Fitting a nanobody to the helical face of a bacterial toxin

A glutamate projects from a helix of the target, a toxin from Pseudomonadota, and offers its carboxylate to the second binding loop of a nanobody. Aromatic and polar residues lie to one side of it, and a stretch of alanine, glycine and leucine lies to the other. Nothing here is measured in the laboratory: both the structures and the effects of the edits come from a predictive model.

The target sequence, which may be one domain of the toxin, is: MRELVKRPRARQDLKDIWRYGFETWGETQADHYLAELDAGMALLREHPALGKARDELRPGYRCLQINEHLVYYLVTPSVIRIVRVLHVRMDPDRHSLSEKNGR

The starting nanobody is: QVQLQESGGGSVQAGGSLTLSCAASGYTKGIALSGWFRQAPGKENEGVAAITLLRGTATYADSVKGRFTISRDNAKDTVYLRMNSLKPEDTAIYYCASVLYDRGVGESYIYWGQGTQVTVSS

Predicted structure:
Amino acid sequence: MRELVKRPRARQDLKDIWRYGFETWGETQADHYLAELDAGMALLREHPALGKARDELRPGYRCLQINEHLVYYLVTPSVIRIVRVLHVRMDPDRHSLSEKNGR
Amino acid sequence: QVQLQESGGGSVQAGGSLTLSCAASGYTKGIALSGWFRQAPGKENEGVAAITLLRGTATYADSVKGRFTISRDNAKDTVYLRMNSLKPEDTAIYYCASVLYDRGVGESYIYWGQGTQVTVSS
Repeated sequence: MRELVKRPRARQDLKDIWRYGFETWGETQADHYLAELDAGMALLREHPALGKARDELRPGYRCLQINEHLVYYLVTPSVIRIVRVLHVRMDPDRHSLSEKNGR
Repeated sequence: QVQLQESGGGSVQAGGSLTLSCAASGYTKGIALSGWFRQAPGKENEGVAAITLLRGTATYADSVKGRFTISRDNAKDTVYLRMNSLKPEDTAIYYCASVLYDRGVGESYIYWGQGTQVTVSS
């Protein structure tokens, strides 16, 4: 079973999502939203192919939607790597997803 | 621990309808997300539909959009998959999954049902 790891930018995305939720709806709702995101990402360890293939963005990229956010990730032999977590209205080509793929 | 029991599978003619149910029992308080997955003979397991239990947002595989509806009844700890306009390619074993988020540990745990067969004949 692969380990689930998050890039630093994805961890920052999640913090920003929580902060927005806290400022907009309060602590309880922000916590619930993050719990639902975490639950969705947890499925990827058992079903790496759960998200849609997005090879048109970058070879090997996949995308899983949870609520209003898209979880972009890669699958390697040993890890599920969470690259970004972006709101559904954000354009992935305009947000550093394209800039970080060389690493 | 969480136990999941699927029901509602069976055989129908193409164009028919079925409703699957997934009843959760045991420690259900932390379930954050539930979904349906299926495996057809010779195919990989695929996600069919999922619903977040607190916000209630449903997501569907493209192959079932407009035909299948996922819903939940949190008072009964039950999730449903209403399948309309069934096609032979929908034939599969359907599995329920629920993901529990344990706030005390900060970890998620995935629970699976045993599966229920859906067979759609031409």

Residues are numbered sequentially along each chain, without an antibody numbering scheme. The glutamate is target E36, met by the nanobody's CDR2 loop, which also touches target N67. CDR3 runs along the helix from target D31 to E46, and the framework covers target L43, H47 and L50. Every edit is in the nanobody, and each variant is compared with the parent, the best design so far.

The first variant combines T52H and L54H in CDR2 with V99T in CDR3, and the modelled interface deteriorates severely. In the parent, nanobody T52 hydrogen-bonds to target N67, L54 rests against target H32, and V99 covers target A39 and L43. The variant has no reliable placement on the target, so its contacts cannot be read and no single edit can be blamed. The starting design remains the parent.

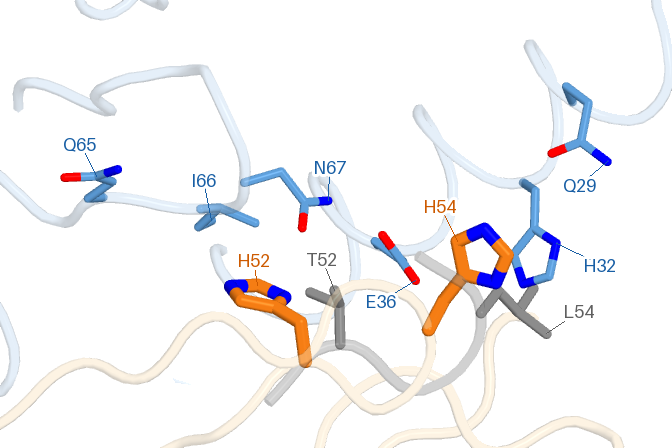
T52H and L54H near target H32, E36 and N67, with old side chains in gray, new ones in orange and target residues in blue. Throughout, dashed lines are the polar contacts of just the one model drawn; only those that persist from model to model count as bonds in the text.

With L33F in CDR1, R55K in CDR2 and S108E in CDR3, the nanobody is predicted to bind more weakly. Its F33 settles against target A39, G40, L43 and I66, which the leucine only grazes. The lysine gains a salt bridge to target E68 but loses touch with target Y33. The glutamate replaces a hydrogen bond to target D38 with a nearby like charge. That repulsion may outweigh the gains, though the edits are not separated, and none is kept.

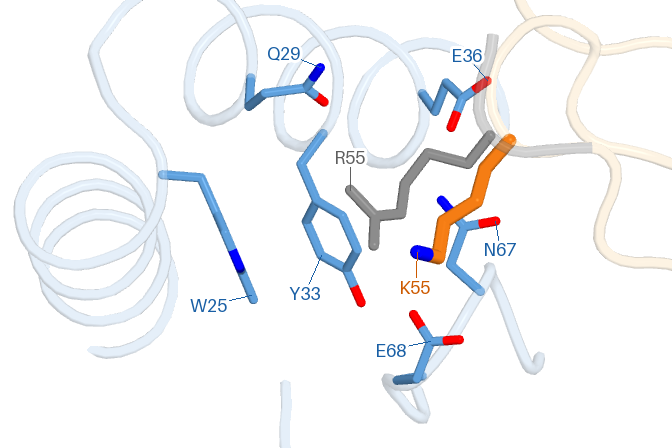
R55K beside target Y33, E36, N67 and E68.

Y101F in CDR3 is predicted to be harmless. Phenylalanine lies against target A35 and D38 just as tyrosine does, which suggests that the ring matters and the hydroxyl contributes little. With nothing gained, the parent keeps its tyrosine.

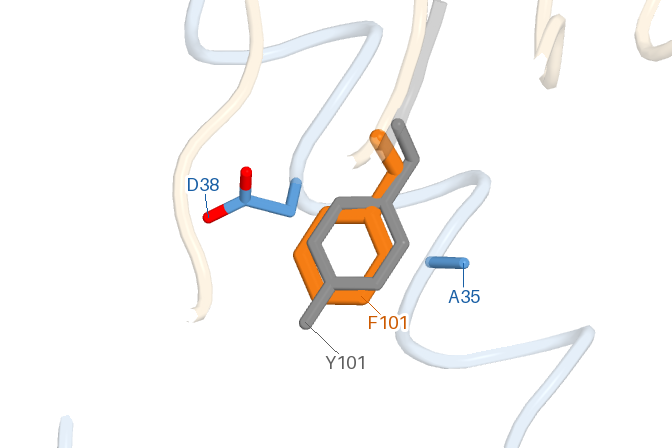
Y101F beside target A35 and D38.

Under V99M in CDR3, predicted affinity decreases sharply. Methionine preserves valine's contacts with target A39 and L43 and adds target A42, so the contacts do not explain the loss. A long, flexible chain may be costly to hold still on this flat patch. Valine stays.

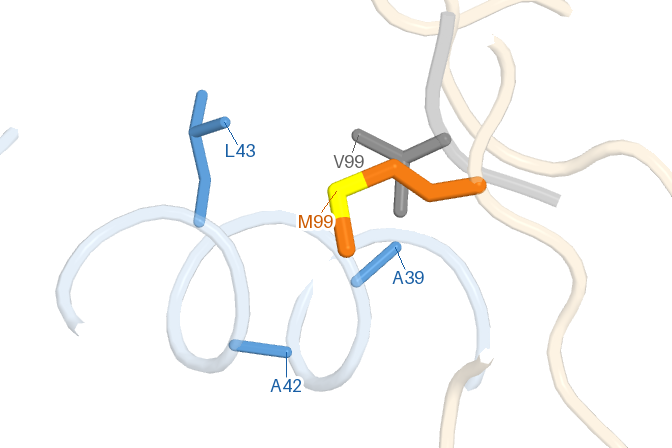
V99M over target A39, A42 and L43.

The CDR3 edit S108L is predicted to be harmful. Leucine touches target D38 and A42 but cannot make serine's hydrogen bond to the aspartate, and nanobody Y101 also slips off D38. A new hydrogen bond from nanobody T59 to the backbone of target Q65 does not compensate. The carboxylate appears to prefer a small hydrogen-bond donor, and the parent retains serine.

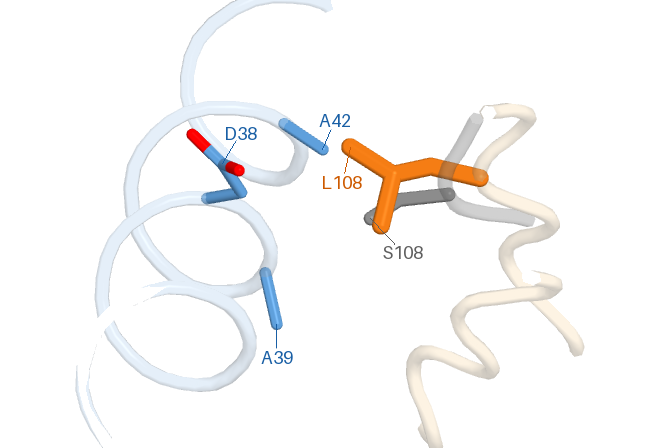
S108L near target D38, A39 and A42.

The next variant carries L53R and T57L in CDR2 and Y101P in CDR3, and the modelled interface deteriorates. Nanobody R53 gains a backbone hydrogen bond to target E36, but R55 loses its own. Leucine touches target N67 without threonine's hydrogen bond, and proline reaches target A35 but no longer D38. Nanobody R103 and S108 also lose their polar links to target D31 and D38. With losses in both loops, the cause cannot be assigned, and all three edits are dropped.

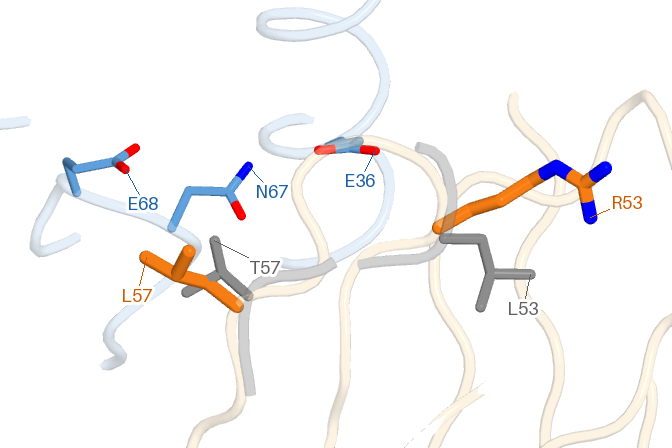
T57L and L53R around target E36, N67 and E68.

I110N, at the far end of CDR3, is predicted to bind much more weakly. Isoleucine spreads across target A42, L43 and E46, whereas asparagine offers only a hydrogen bond to E46. A polar bond that competes with water is probably a poor exchange for covering nonpolar surface. The edit is discarded.

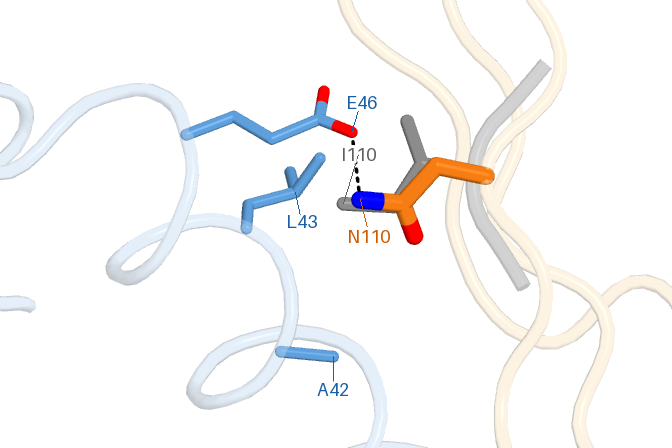
I110N beside target A42, L43 and E46.

With V99F in CDR3, predicted affinity increases. The ring keeps valine's contacts with target A39 and L43 and extends to target A42 and E46. Nanobody F37 now touches E46 too, while I110 gives up its contact with L43. Unlike methionine, phenylalanine supplies a broad, rigid surface, which may suit a patch floored by alanines. This variant becomes the parent.

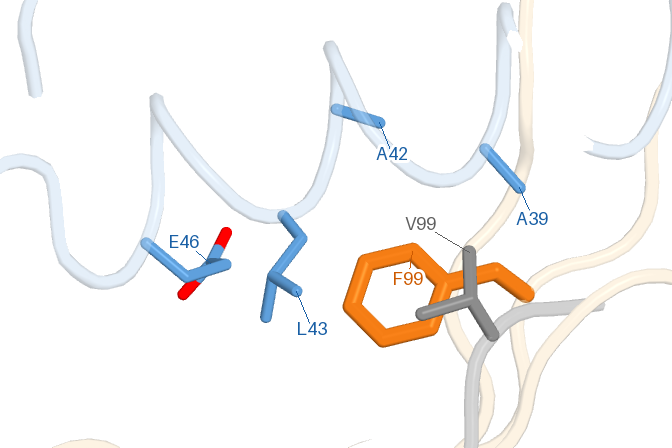
V99F over target A39, A42, L43 and E46.

F99L changes the same position again, and the nanobody is predicted to bind more weakly. Leucine still covers target A39, A42 and L43 but falls short of target E46. These are the residues that methionine reaches, so being larger than valine and nonpolar does not seem sufficient; shape appears to count. Phenylalanine is retained.

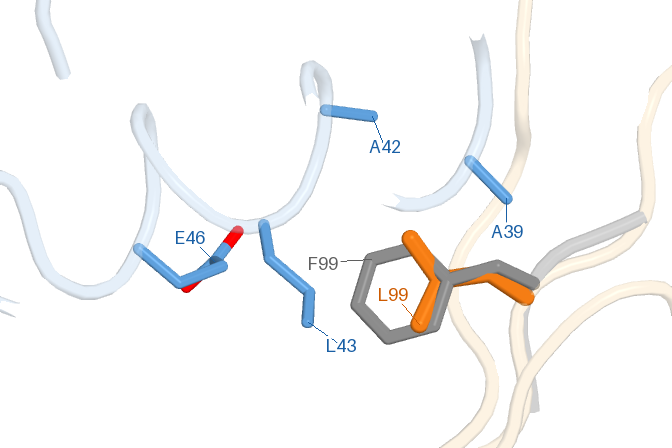
F99L over target A39, A42, L43 and E46.

L100Y, one step along CDR3, leaves predicted affinity essentially unchanged. Neither side chain makes a lasting contact with the target, so the added ring has nothing to engage. Adjacent positions in a loop can have very different roles. The parent keeps leucine.

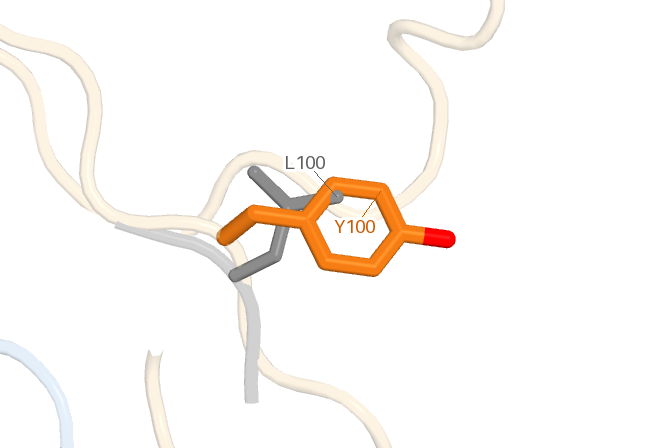
L100Y, with no target residue close enough to be drawn.

L33F in CDR1, now made alone, is predicted to be severely harmful. The parent's leucine touches target A39, but with phenylalanine the model finds no dependable binding pose. The same ring does find a place in the earlier variant that has valine at nanobody position 99. Since F99 also lies over target A39, the two rings may compete for space. The edit is not adopted.

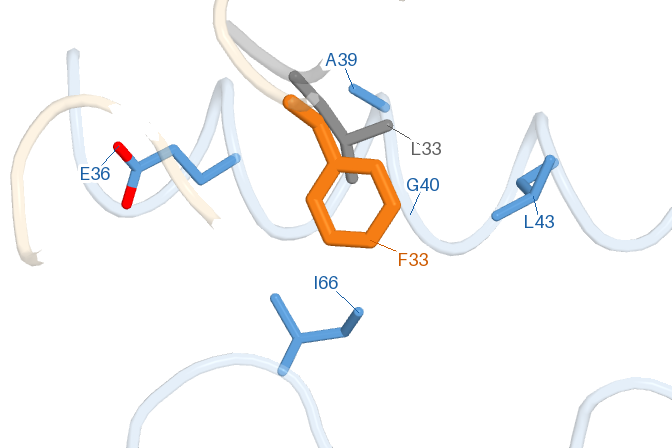
L33F near target A39, G40, L43 and I66.

For L33W at the same CDR1 position, the modelled interface deteriorates drastically. The position of the nanobody on the target again becomes uncertain, leaving no contacts to compare with leucine's hold on target A39. Tryptophan is larger still, so crowding is a plausible but unconfirmed explanation. Leucine remains.

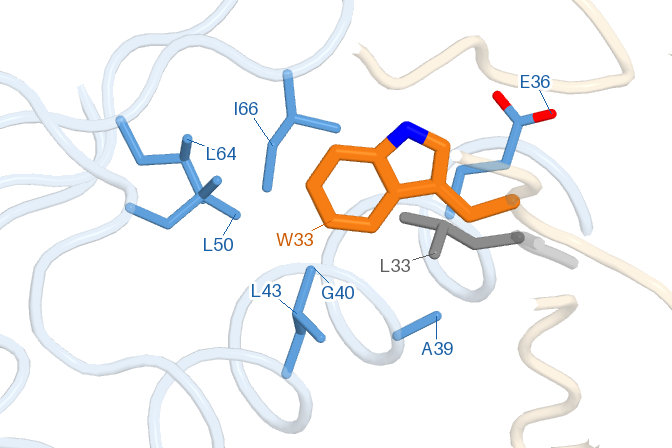
L33W near target A39, G40, L43, L50 and I66.

The CDR2 edit L54K makes no appreciable difference to predicted binding. Lysine preserves the contact with target H32 and the backbone hydrogen bond to target E36, and it also leans against E36, though without a salt bridge. A bond made by the main chain can survive a considerable change of side chain. The parent is unchanged.

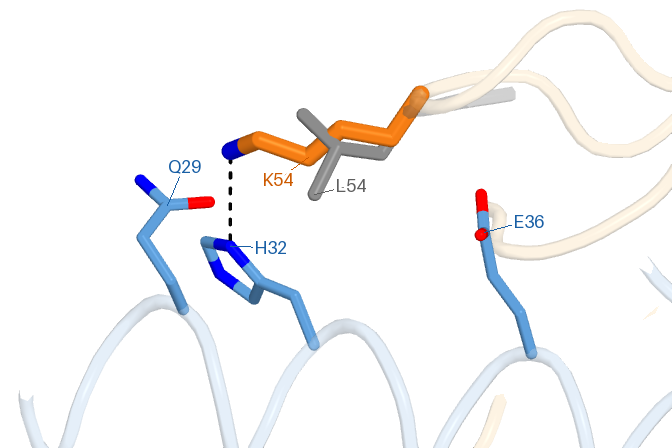
L54K beside target Q29, H32 and E36.

With L53P in CDR2, predicted affinity decreases steeply. Proline touches target E36 more fully than leucine does, but its neighbours suffer: nanobody L54 leaves target H32, and R55 loses both target Y33 and its backbone hydrogen bond to E36. New polar links to target N67 and D38 do not make up for this. Proline restricts the backbone and lacks an amide hydrogen, so it probably disturbs the loop's grip on the glutamate. It is not kept.

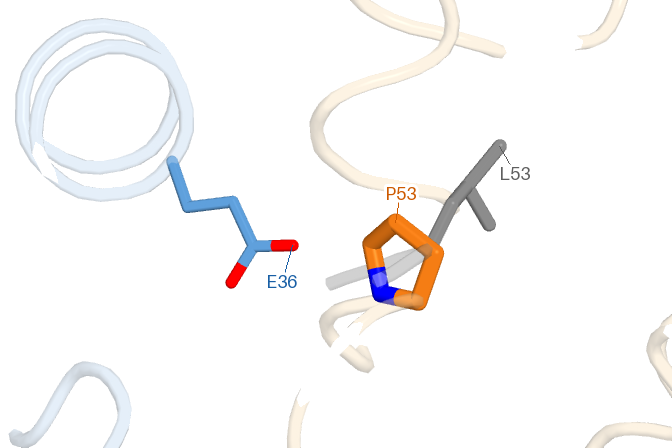
L53P beside target E36.

L54Y in CDR2 is predicted to be helpful. Tyrosine keeps leucine's contact with target H32 and the backbone bond to target E36, and both it and nanobody R55 now press against E36. Lysine at position 54 touches the same target residues without benefit, so contacts alone do not explain the gain. An aromatic ring may simply fit better against the histidine. This variant is the new parent.

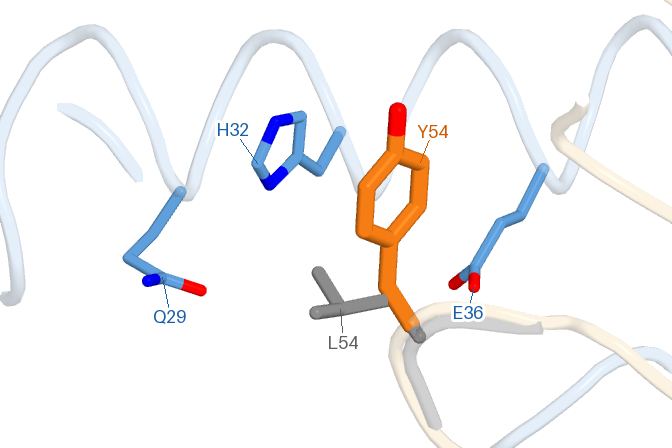
L54Y beside target Q29, H32 and E36.

Combining R55F and T57V in CDR2 with F99V in CDR3 gives a variant that is predicted to bind more tightly. Nanobody F55 gives up arginine's contact with target N67 and its salt bridge to E68. It lies instead among target W25, Q29, H32 and Y33, with the backbone bond to E36 intact, and nanobody Y54 gains a hydrogen bond to Q29. V57 touches target N67 without hydrogen-bonding, while V99 retreats to target A39 and L43. Nanobody F37 and N45 pick up contacts with target H47.

Placing a ring in an aromatic cluster is an appealing explanation, but no variant isolates it. Nor does the result show that valine beats phenylalanine at position 99, since the single edit indicates the opposite. All three edits pass into the parent.

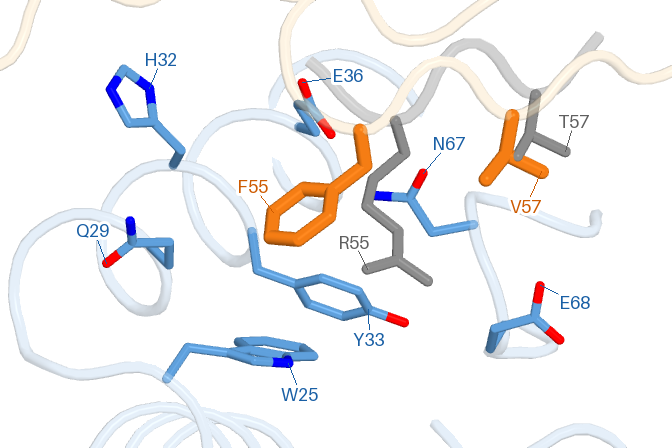
R55F and T57V among target W25, Q29, H32, Y33, E36 and N67.

T52V and Y54I in CDR2, together with Y101L in CDR3, are predicted to be very harmful. Valine is close to threonine in shape but lacks its hydroxyl, and the hydrogen bond to target N67 disappears. Isoleucine keeps target H32 but loses Q29, and leucine shifts from target D38 toward A39. Nanobody R103 and S108 also release target D31 and D38. Any of these losses could contribute, and the parent stands.

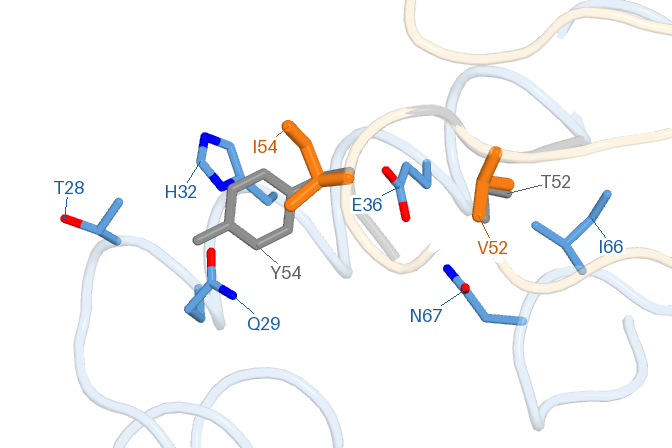
Y54I and T52V near target Q29, H32, E36 and N67.

Under V99K in CDR3, the modelled interface deteriorates greatly. Lysine touches target A39 and A42 but abandons L43 and finds no salt bridge. The links from nanobody R103 to target D31 and from S108 to target D38 vanish as well. A flexible, charged chain on a nonpolar patch probably unsettles the whole loop. The parent keeps valine.

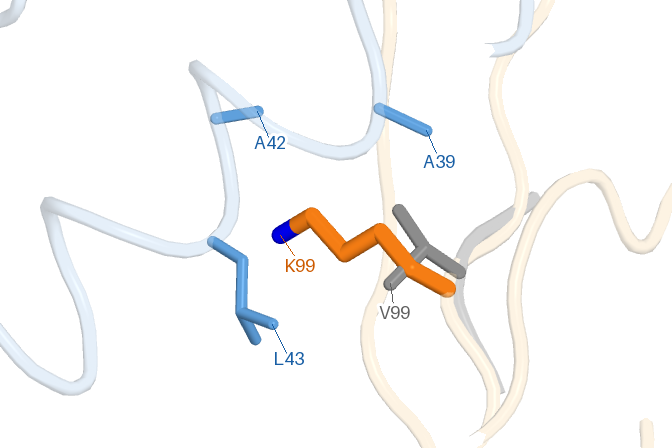
V99K over target A39, A42 and L43.

R103L in CDR3 is predicted to be harmless. Arginine forms a salt bridge with target D31, while leucine makes no persistent contact at all. An ion pair at the edge of an interface often contributes little, because water serves both charges well. This result suggests that losing the bridge is not the main problem in the earlier variants that break it. The edit brings no gain and is not carried forward.

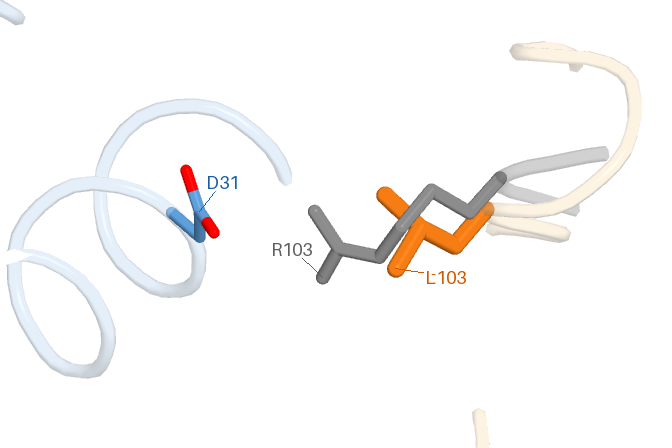
R103L near target D31.

The best design overall differs from the start by L54Y, R55F and T57V, with position 99 back at valine. It is predicted to bind much more tightly than the starting nanobody, and its interface is modelled with confidence.

Its sequence is: QVQLQESGGGSVQAGGSLTLSCAASGYTKGIALSGWFRQAPGKENEGVAAITLYFGVATYADSVKGRFTISRDNAKDTVYLRMNSLKPEDTAIYYCASVLYDRGVGESYIYWGQGTQVTVSS

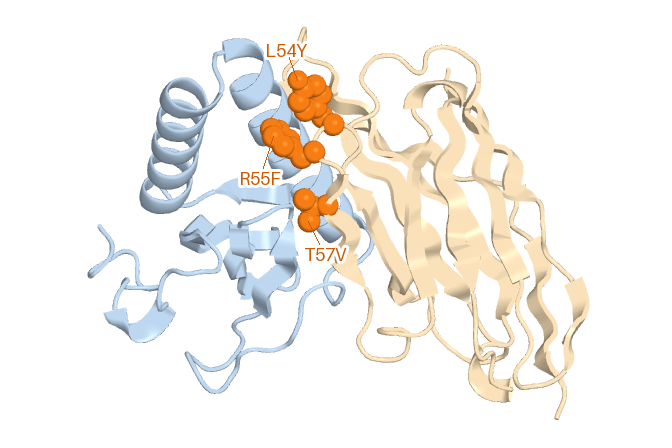
The whole final complex, with the target in pale blue, the nanobody in pale orange and the side chains that differ from the start as orange spheres.

The predictions favor a CDR2 whose backbone at positions 53 to 55 holds target E36, with no proline at 53. They favor aromatic side chains on that loop: tyrosine at 54 against target Q29 and H32 and, on evidence from a combined variant, phenylalanine at 55 beside target W25 and Y33. Nanobody T52 supplies a hydrogen bond to target N67 in the best design, while the one from position 57 appears dispensable.

Along the helix, the predictions favor nonpolar cover for target A39 and L43, with valine or phenylalanine at nanobody position 99 and isoleucine at 110. Near target D38 they favor a ring at 101 and a small hydrogen-bond donor at 108. Nanobody positions 100 and 103 tolerate the edits tried, and framework residues F37, N45 and W112 complete the interface around target H47. The choices to avoid, by these predictions, are long flexible or charged chains at 99, a polar replacement at 110, a bulky or acidic residue at 108, and a large ring at 33, at least alongside phenylalanine at 99.